The surface that this antibody Fv covered on a DUF4178 domain-containing protein from Streptomycetaceae was built mostly of β-strands, with loops at the rim. Along one strand, a run of valines gave way to charged residues, so that a nonpolar patch lay beside a polar one.

Target sequence: MAGLMDLRPGATLPGGATVLGAVQVRSATQRWAEYLLTGGTGGATLWLAVESLPDGTERSSYWHRSTARAAGFDPDLPTLDGQLLVVVERGDGEYRAVGEFGGLPGLRAGTGRLHYVDYTGPGLRASLEHFRPTDHDGLDGFDSPGLLGVEARPPA

Starting Fv: VH: QVQLVQSGAEVKKPGSSVKVSCKASGGIFTNLVFSWVRQAPGQGLEYLGWIYPANGVAKYNEKFKGRVTITADKSTSTAYMELSSLRSEDTAVYYCARSLVRDSGDPNPLDYWGQGTMVTVSS VL: DVVMTQSPLSLPVTLGQPASISCRSSQSSFYKGGKKYLYWFQQRPGQSPRRLIYKASIRASGVPDRFSGSGSGTDFTLKISRVEAEDVGVYYCMQGYSTPATFGQGTKLEIK

Folding the sequences together gives this model.
Amino acid sequence: MAGLMDLRPGATLPGGATVLGAVQVRSATQRWAEYLLTGGTGGATLWLAVESLPDGTERSSYWHRSTARAAGFDPDLPTLDGQLLVVVERGDGEYRAVGEFGGLPGLRAGTGRLHYVDYTGPGLRASLEHFRPTDHDGLDGFDSPGLLGVEARPPA
Amino acid sequence: QVQLVQSGAEVKKPGSSVKVSCKASGGIFTNLVFSWVRQAPGQGLEYLGWIYPANGVAKYNEKFKGRVTITADKSTSTAYMELSSLRSEDTAVYYCARSLVRDSGDPNPLDYWGQGTMVTVSS
Amino acid sequence: DVVMTQSPLSLPVTLGQPASISCRSSQSSFYKGGKKYLYWFQQRPGQSPRRLIYKASIRASGVPDRFSGSGSGTDFTLKISRVEAEDVGVYYCMQGYSTPATFGQGTKLEIK
């Protein structure tokens, strides 16, 4: 079967989740895709992230992302569930997005820039992302709360 | 007082490996990040990578991928950097530095530095 | 990788006079976060580097108040209001807002 890097809105994943929106990201050193899926709960959206590795293989992971958690999150003292997190990576990328994103802040179909901070803690991965559309109505996207993702187990 | 004490100078042949140690002592025993930075003679500073001993996660500068391995022994607060397939261009002083992550979660502040370890690669 | 460019690379200064070192990044930070992750280090002759400034403008513990940092976006400056003999050495900026962290080339400050 074709890889997961090229999914489009309407695609169905094993387990029945459907892609609602697709974000293709390119940085200076990496390419990856992020897919908003059906099946989010509890005020969080469900996402599949797929990274293309240098050896031609793909790595995927599921994430629960929340604007409300991002709004309460201090990136200068990053704490989740009582644990201080360590920054693994920061970076910027350019994105192209297609499909529907349900009014998530800063994210809509079109192009823009993405800023990300990836975190690690014992038994925990998290990521804070800020989206800034090319046609944004502010100076920078940093004033938005962004989306704070926590890595989820794959759907059974 | 906080101290980072590194292992002694080494002279190595091309194609071999070197392993440098960095022991943290004194001060607060908290979650630390140990970073490695090198400086070739007469040159500037170059970041190699870091390790967070509390969970064993390490991150490397992609320029050294496959040749550098960073490890730690959290019970002794000692970090190690191993560089393999040595070349003459690897001749440098290798520094460890630490970051106290309880204040920011950031591995980059490098608020205390070791004394440096000279590694000379020559035939 | 983000390239950090320092100017000047060599800075001879008369004792008691001010000194200014600039650092420019090849990439603007996404927002104001670049300030938070801009650092200055001092390396005296024969010694390890030590941190002088973090968050672009905050002096590390034990750093004299004659040192100050400023800047935002892509352009940052370290100033020494009155150079003393102990200030001889090489000064490096470093960015931590885009992985991997990278240093400027260094500025060698000498007393003339």

Nothing was measured at the bench; all structures and effects on binding came from computation. Below, binder residues carry HC or LC for the heavy or light chain, and unprefixed residues belong to the target. Numbering runs sequentially along each chain and follows no antibody scheme. Each mutant was made from the template, the best design up to that point.

The first mutant combined HC S104P, LC Y37H and LC T99D, and predicted affinity fell steeply. HC S104 had only grazed the loop around D76, but LC Y37 had packed and hydrogen-bonded against R90, while LC T99 had rested on E89 and bonded to the R90 backbone. The mutant could not be placed reliably on the target. Plausibly, the aspartate was repelled by E89 and the shorter histidine reached R90 less well, though neither edit was tested alone.

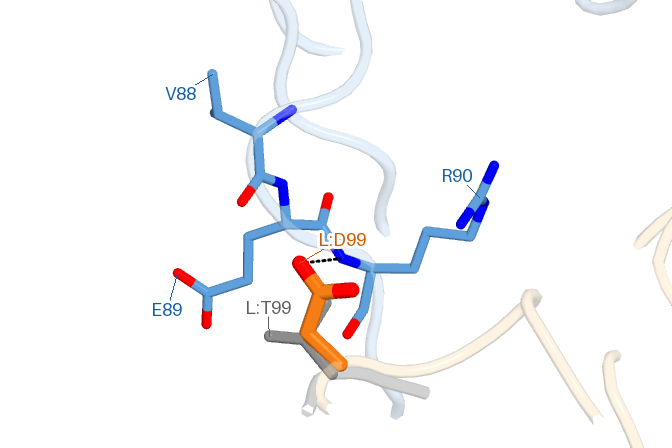
LC T99D near V88, E89 and R90, with the old side chain gray, the new one orange and target residues blue. Throughout, dashed lines are the polar contacts of just the one model drawn; some don't hold up in repeat predictions, and the text doesn't count them.

HC V101P, a single edit in CDR-H3, scored far below the starting template. The valine had packed against V86, whereas no dependable binding geometry emerged for the proline. Because proline restricts the backbone, the loop may have been unable to accommodate it in this sequence context.

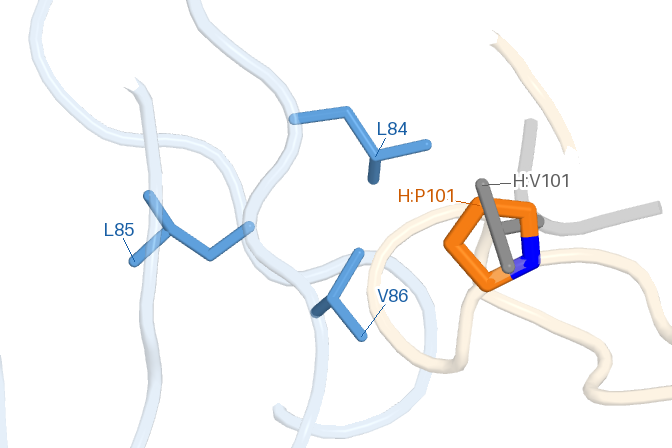
HC V101P laid onto the template's pose, beside L84, L85 and V86.

With HC D103Q, LC F30N and LC K36H, predicted affinity decreased sharply. HC D103 had been peripheral, but in CDR-L1, LC F30 had lain against D92, R113 and H115, and LC K36 had formed a salt bridge with D76. The new contacts were too uncertain to read. Removing an aromatic face and exchanging lysine for a shorter, mostly neutral histidine were the likely costs.

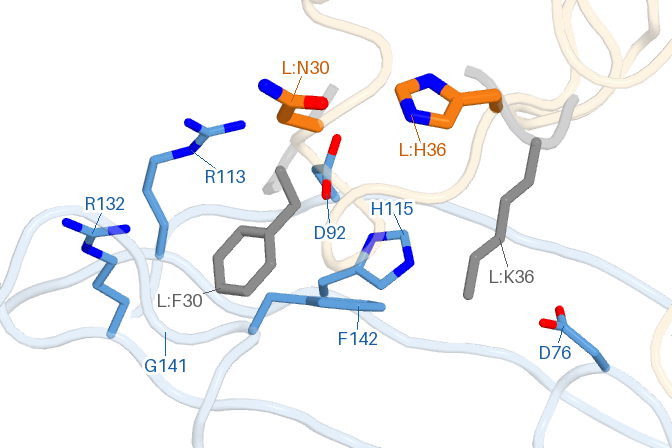
LC F30N and LC K36H laid onto the template's pose, near D76, D92, R113 and H115.

HC V57F, HC R102L and LC S98Y came next, and the modelled interface improved. In CDR-H2, HC F57 kept the valine's contact with T120 and also reached V88. In CDR-L3, where serine had hardly met the target, LC Y98 packed against G91, D92 and H115 and hydrogen-bonded to D92. Its neighbour LC Y97 gained bonds to R90 and H115, although LC Y37 lost its bond to R90. HC L102 merely brushed L84. The two new rings probably helped by covering surface that smaller side chains had missed, and all three edits entered the template.

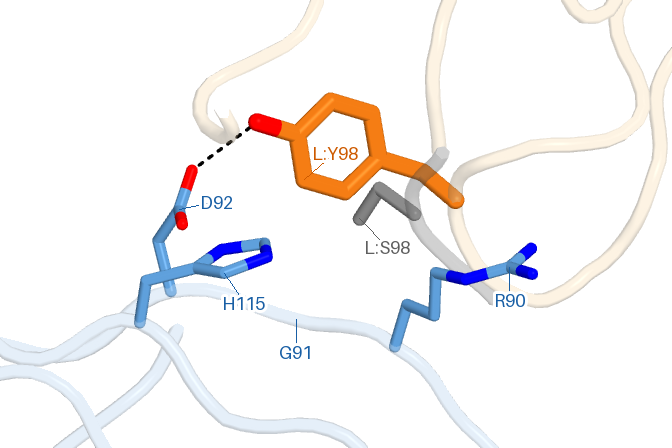
LC S98Y with R90, G91, D92 and H115.

HC D103S left predicted affinity essentially unchanged. Both side chains skimmed L77 from the edge of CDR-H3, which suggested that the charge mattered little there. LC T99 gained a hydrogen bond to the V88 backbone without evident benefit, and the edit was not kept.

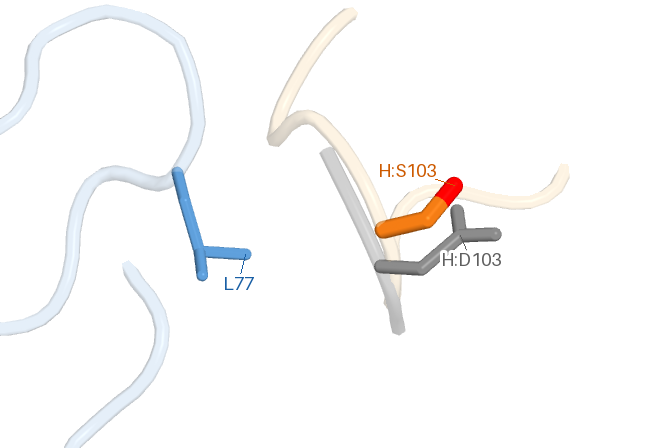
HC D103S beside L77.

A mutant bearing HC W50F, HC F57T and HC D103Y scored far below the template. HC W50 had covered V86 and V88, HC F57 had covered V88 and T120, and HC D103 had scarcely reached L77. No trustworthy arrangement of the new complex was found. Shrinking two aromatic residues over the valine patch offered a reasonable explanation, but the bulky new tyrosine could have contributed.

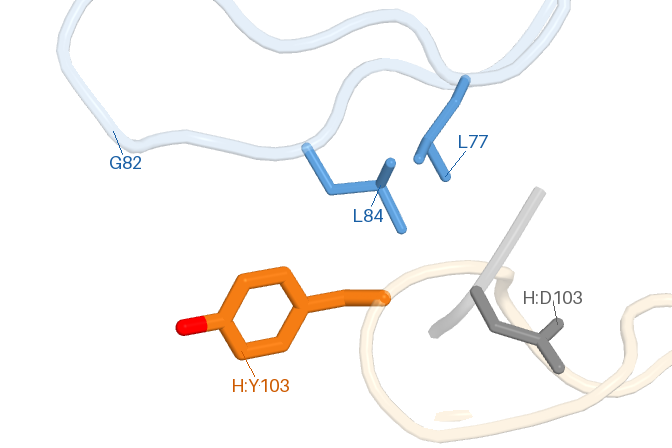
HC D103Y laid onto the template's pose, near L77, G82 and L84.

After HC Y52V, LC F30P and LC Y97F, the modelled interface deteriorated severely. HC V52 still met V86, but nearby HC W50, HC N55 and HC K59 lost contacts. LC P30 touched H115 and F142, giving up the phenylalanine's packing on D92, R113 and R132. LC F97 made only glancing contact with R90 and H115, to which the tyrosine had been hydrogen-bonded, so the hydroxyl may have helped to seat the ring. New bonds from LC Y31 and LC Y37 to R90 did not compensate.

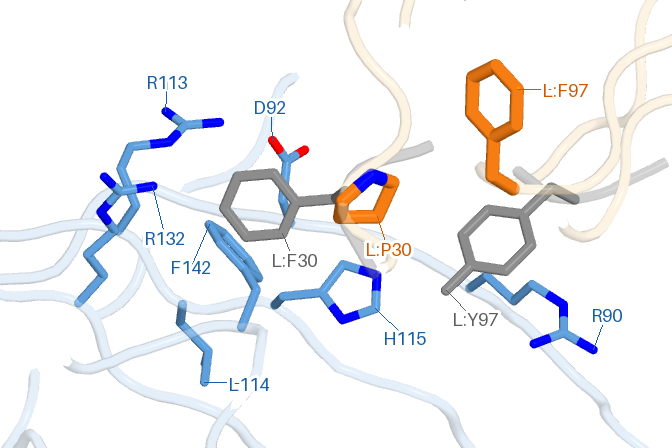
LC F30P and LC Y97F among R90, D92, R113, H115, R132 and F142.

HC P109G raised predicted affinity. Neither proline nor glycine made lasting contact with the target from this position late in CDR-H3. Elsewhere, LC Y37 recovered its hydrogen bond to R90 and LC T99 bonded to the V88 backbone. Each bond had also appeared in a mutant that brought no gain, so the contacts explained the result only in part; a freer backbone may have let the loops settle more favorably. The glycine was carried forward.

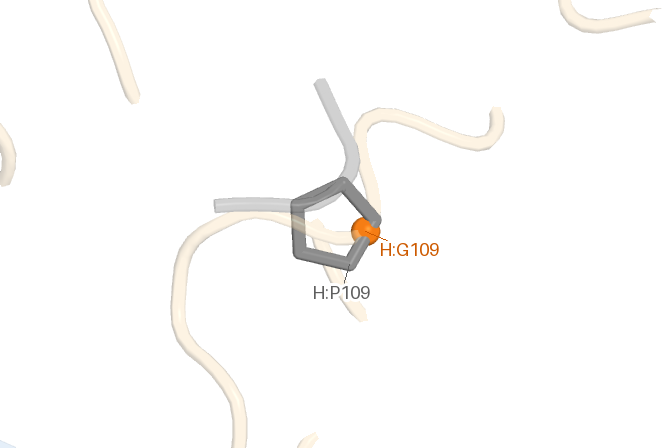
HC P109G, with no target residue close enough to be drawn.

For HC Y52F, HC F57W and HC S104A together, predicted affinity was lower. HC F52 still packed against V86 but lacked the tyrosine's hydrogen bond to the L84 backbone. HC W57 added R125 to the contacts with V88 and T120, and HC A104 sat more firmly on D76 than serine had. The extra packing was apparently outweighed, perhaps by the missing hydroxyl or an awkward fit of the larger indole.

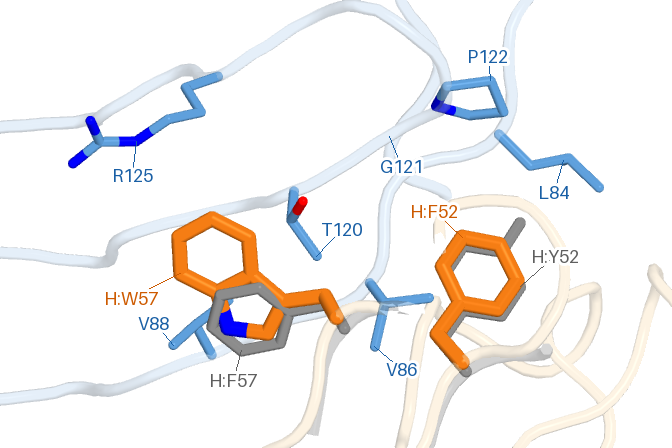
HC Y52F and HC F57W with L84, V86, V88, T120 and R125.

HC T30S, in CDR-H1, scored level with the template and was not retained. Neither residue engaged the target steadily, so the lost methyl group presumably had little to do.

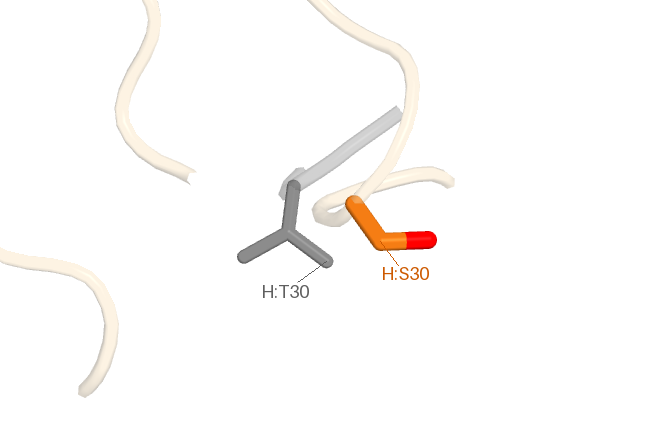
HC T30S, with no target residue near enough to appear.

When HC F57V, HC L102F and LC K36N were combined, predicted affinity decreased. The restored HC V57 held T120 but no longer reached V88, while HC F102 packed against L84 as leucine had. LC N36 lost the lysine's packing and salt bridge with D76, and the bond from LC Y37 to R90 disappeared. The result was consistent with useful roles for both the HC F57 ring and the LC K36 charge, without separating them.

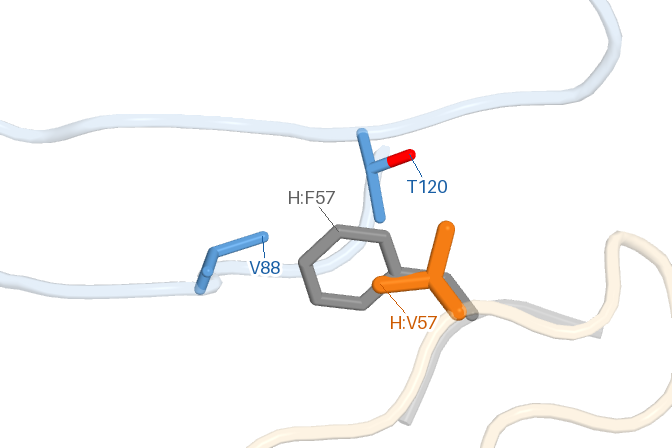
HC F57V beside V88 and T120.

The single edit HC N55G lowered predicted affinity. From CDR-H2, the asparagine had hydrogen-bonded to T120 and the G121 backbone while packing against G121 and P122. Glycine kept none of these contacts. A small amide, able to donate and accept hydrogen bonds, seemed well matched to the exposed polar groups at this strand end.

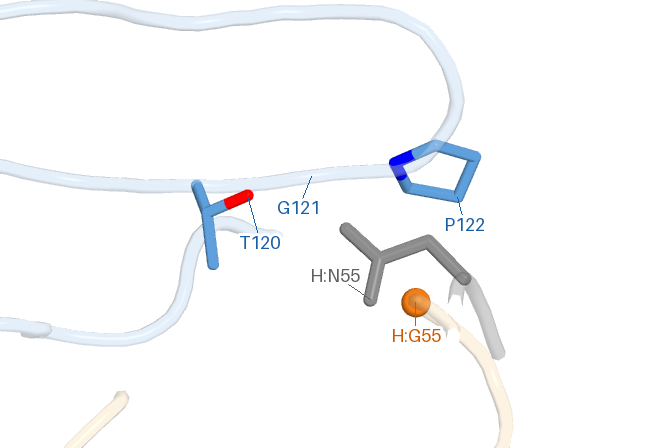
HC N55G with T120, G121 and P122.

With HC K59R, predicted affinity held about steady. Arginine preserved the salt bridge to E89 and exchanged the lysine's packing on V88 for a hydrogen bond to its backbone. Either cation appeared to serve, and lysine stayed in the template.

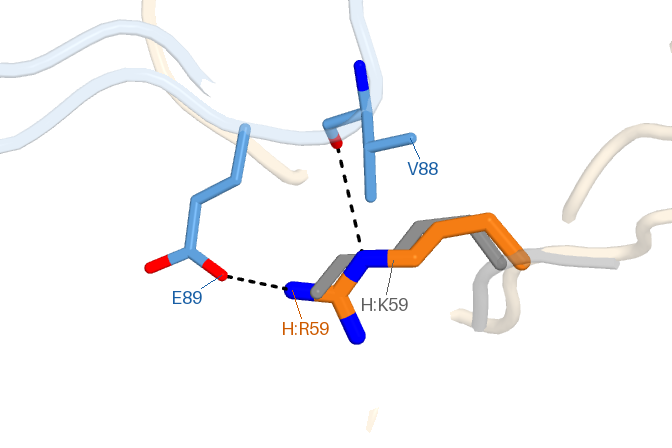
HC K59R beside V88 and E89.

HC L100S, HC V101P and LC K32S were made together, and predicted affinity rose. HC P101 packed against L84 as well as the valine's partner V86, and HC A54 gained contact with P122. The other two edited positions had no stable target contact before or after. The same proline had been highly unfavorable alone in the starting design. The adjacent HC S100 or the inherited HC G109 may have given the loop freedom to accept it, although no mutant isolated the cause. All three edits were kept.

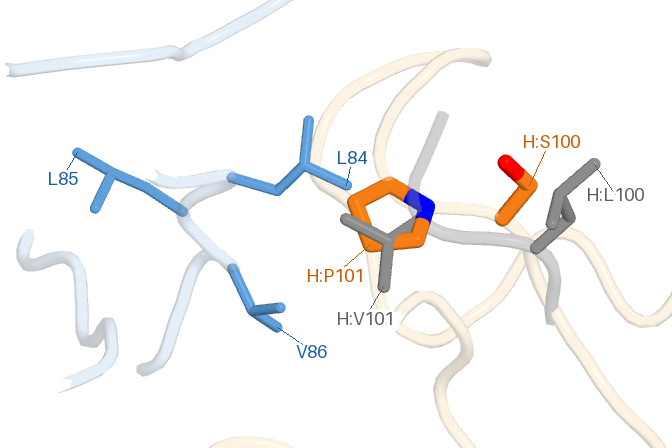
HC V101P and HC L100S near L84, L85 and V86.

This mutant was the best design overall, with a confidently modelled interface and predicted affinity far higher than at the start. It carried HC V57F, HC L100S, HC V101P, HC R102L, HC P109G, LC K32S and LC S98Y.

Final Fv: VH: QVQLVQSGAEVKKPGSSVKVSCKASGGIFTNLVFSWVRQAPGQGLEYLGWIYPANGFAKYNEKFKGRVTITADKSTSTAYMELSSLRSEDTAVYYCARSSPLDSGDPNGLDYWGQGTMVTVSS VL: DVVMTQSPLSLPVTLGQPASISCRSSQSSFYSGGKKYLYWFQQRPGQSPRRLIYKASIRASGVPDRFSGSGSGTDFTLKISRVEAEDVGVYYCMQGYYTPATFGQGTKLEIK

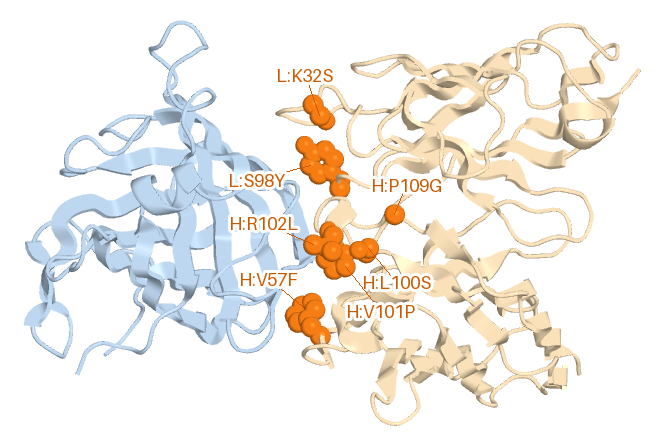
The whole final complex, with the target pale blue, the binder pale orange and side chains that differ from the start as orange spheres.

Taken together, the predictions favored broad nonpolar cover of L84, V86 and V88, supplied by aromatic HC W50, HC Y52 and HC F57 alongside HC P101 and HC L102. Around that patch they favored specific polar partners: the HC N55 amide at T120 and G121, the HC G105 backbone paired with V87, lysine or arginine at HC 59 for E89, and lysine at LC 36 for D76. Over R90, D92 and H115, the preferred side chains were again aromatic, with phenylalanine at LC 30 and hydrogen-bonding tyrosines at LC 37, LC 97 and LC 98.

Mutants that shrank these rings, removed their hydroxyls, gave up the D76 salt bridge or put an acid beside E89 scored below their templates, although that evidence came from combined edits. Removing the HC N55 side chain was unfavorable by itself. In CDR-H3 the predictions favored glycine at HC 109, and proline at HC 101 only in a design whose surrounding loop had also changed.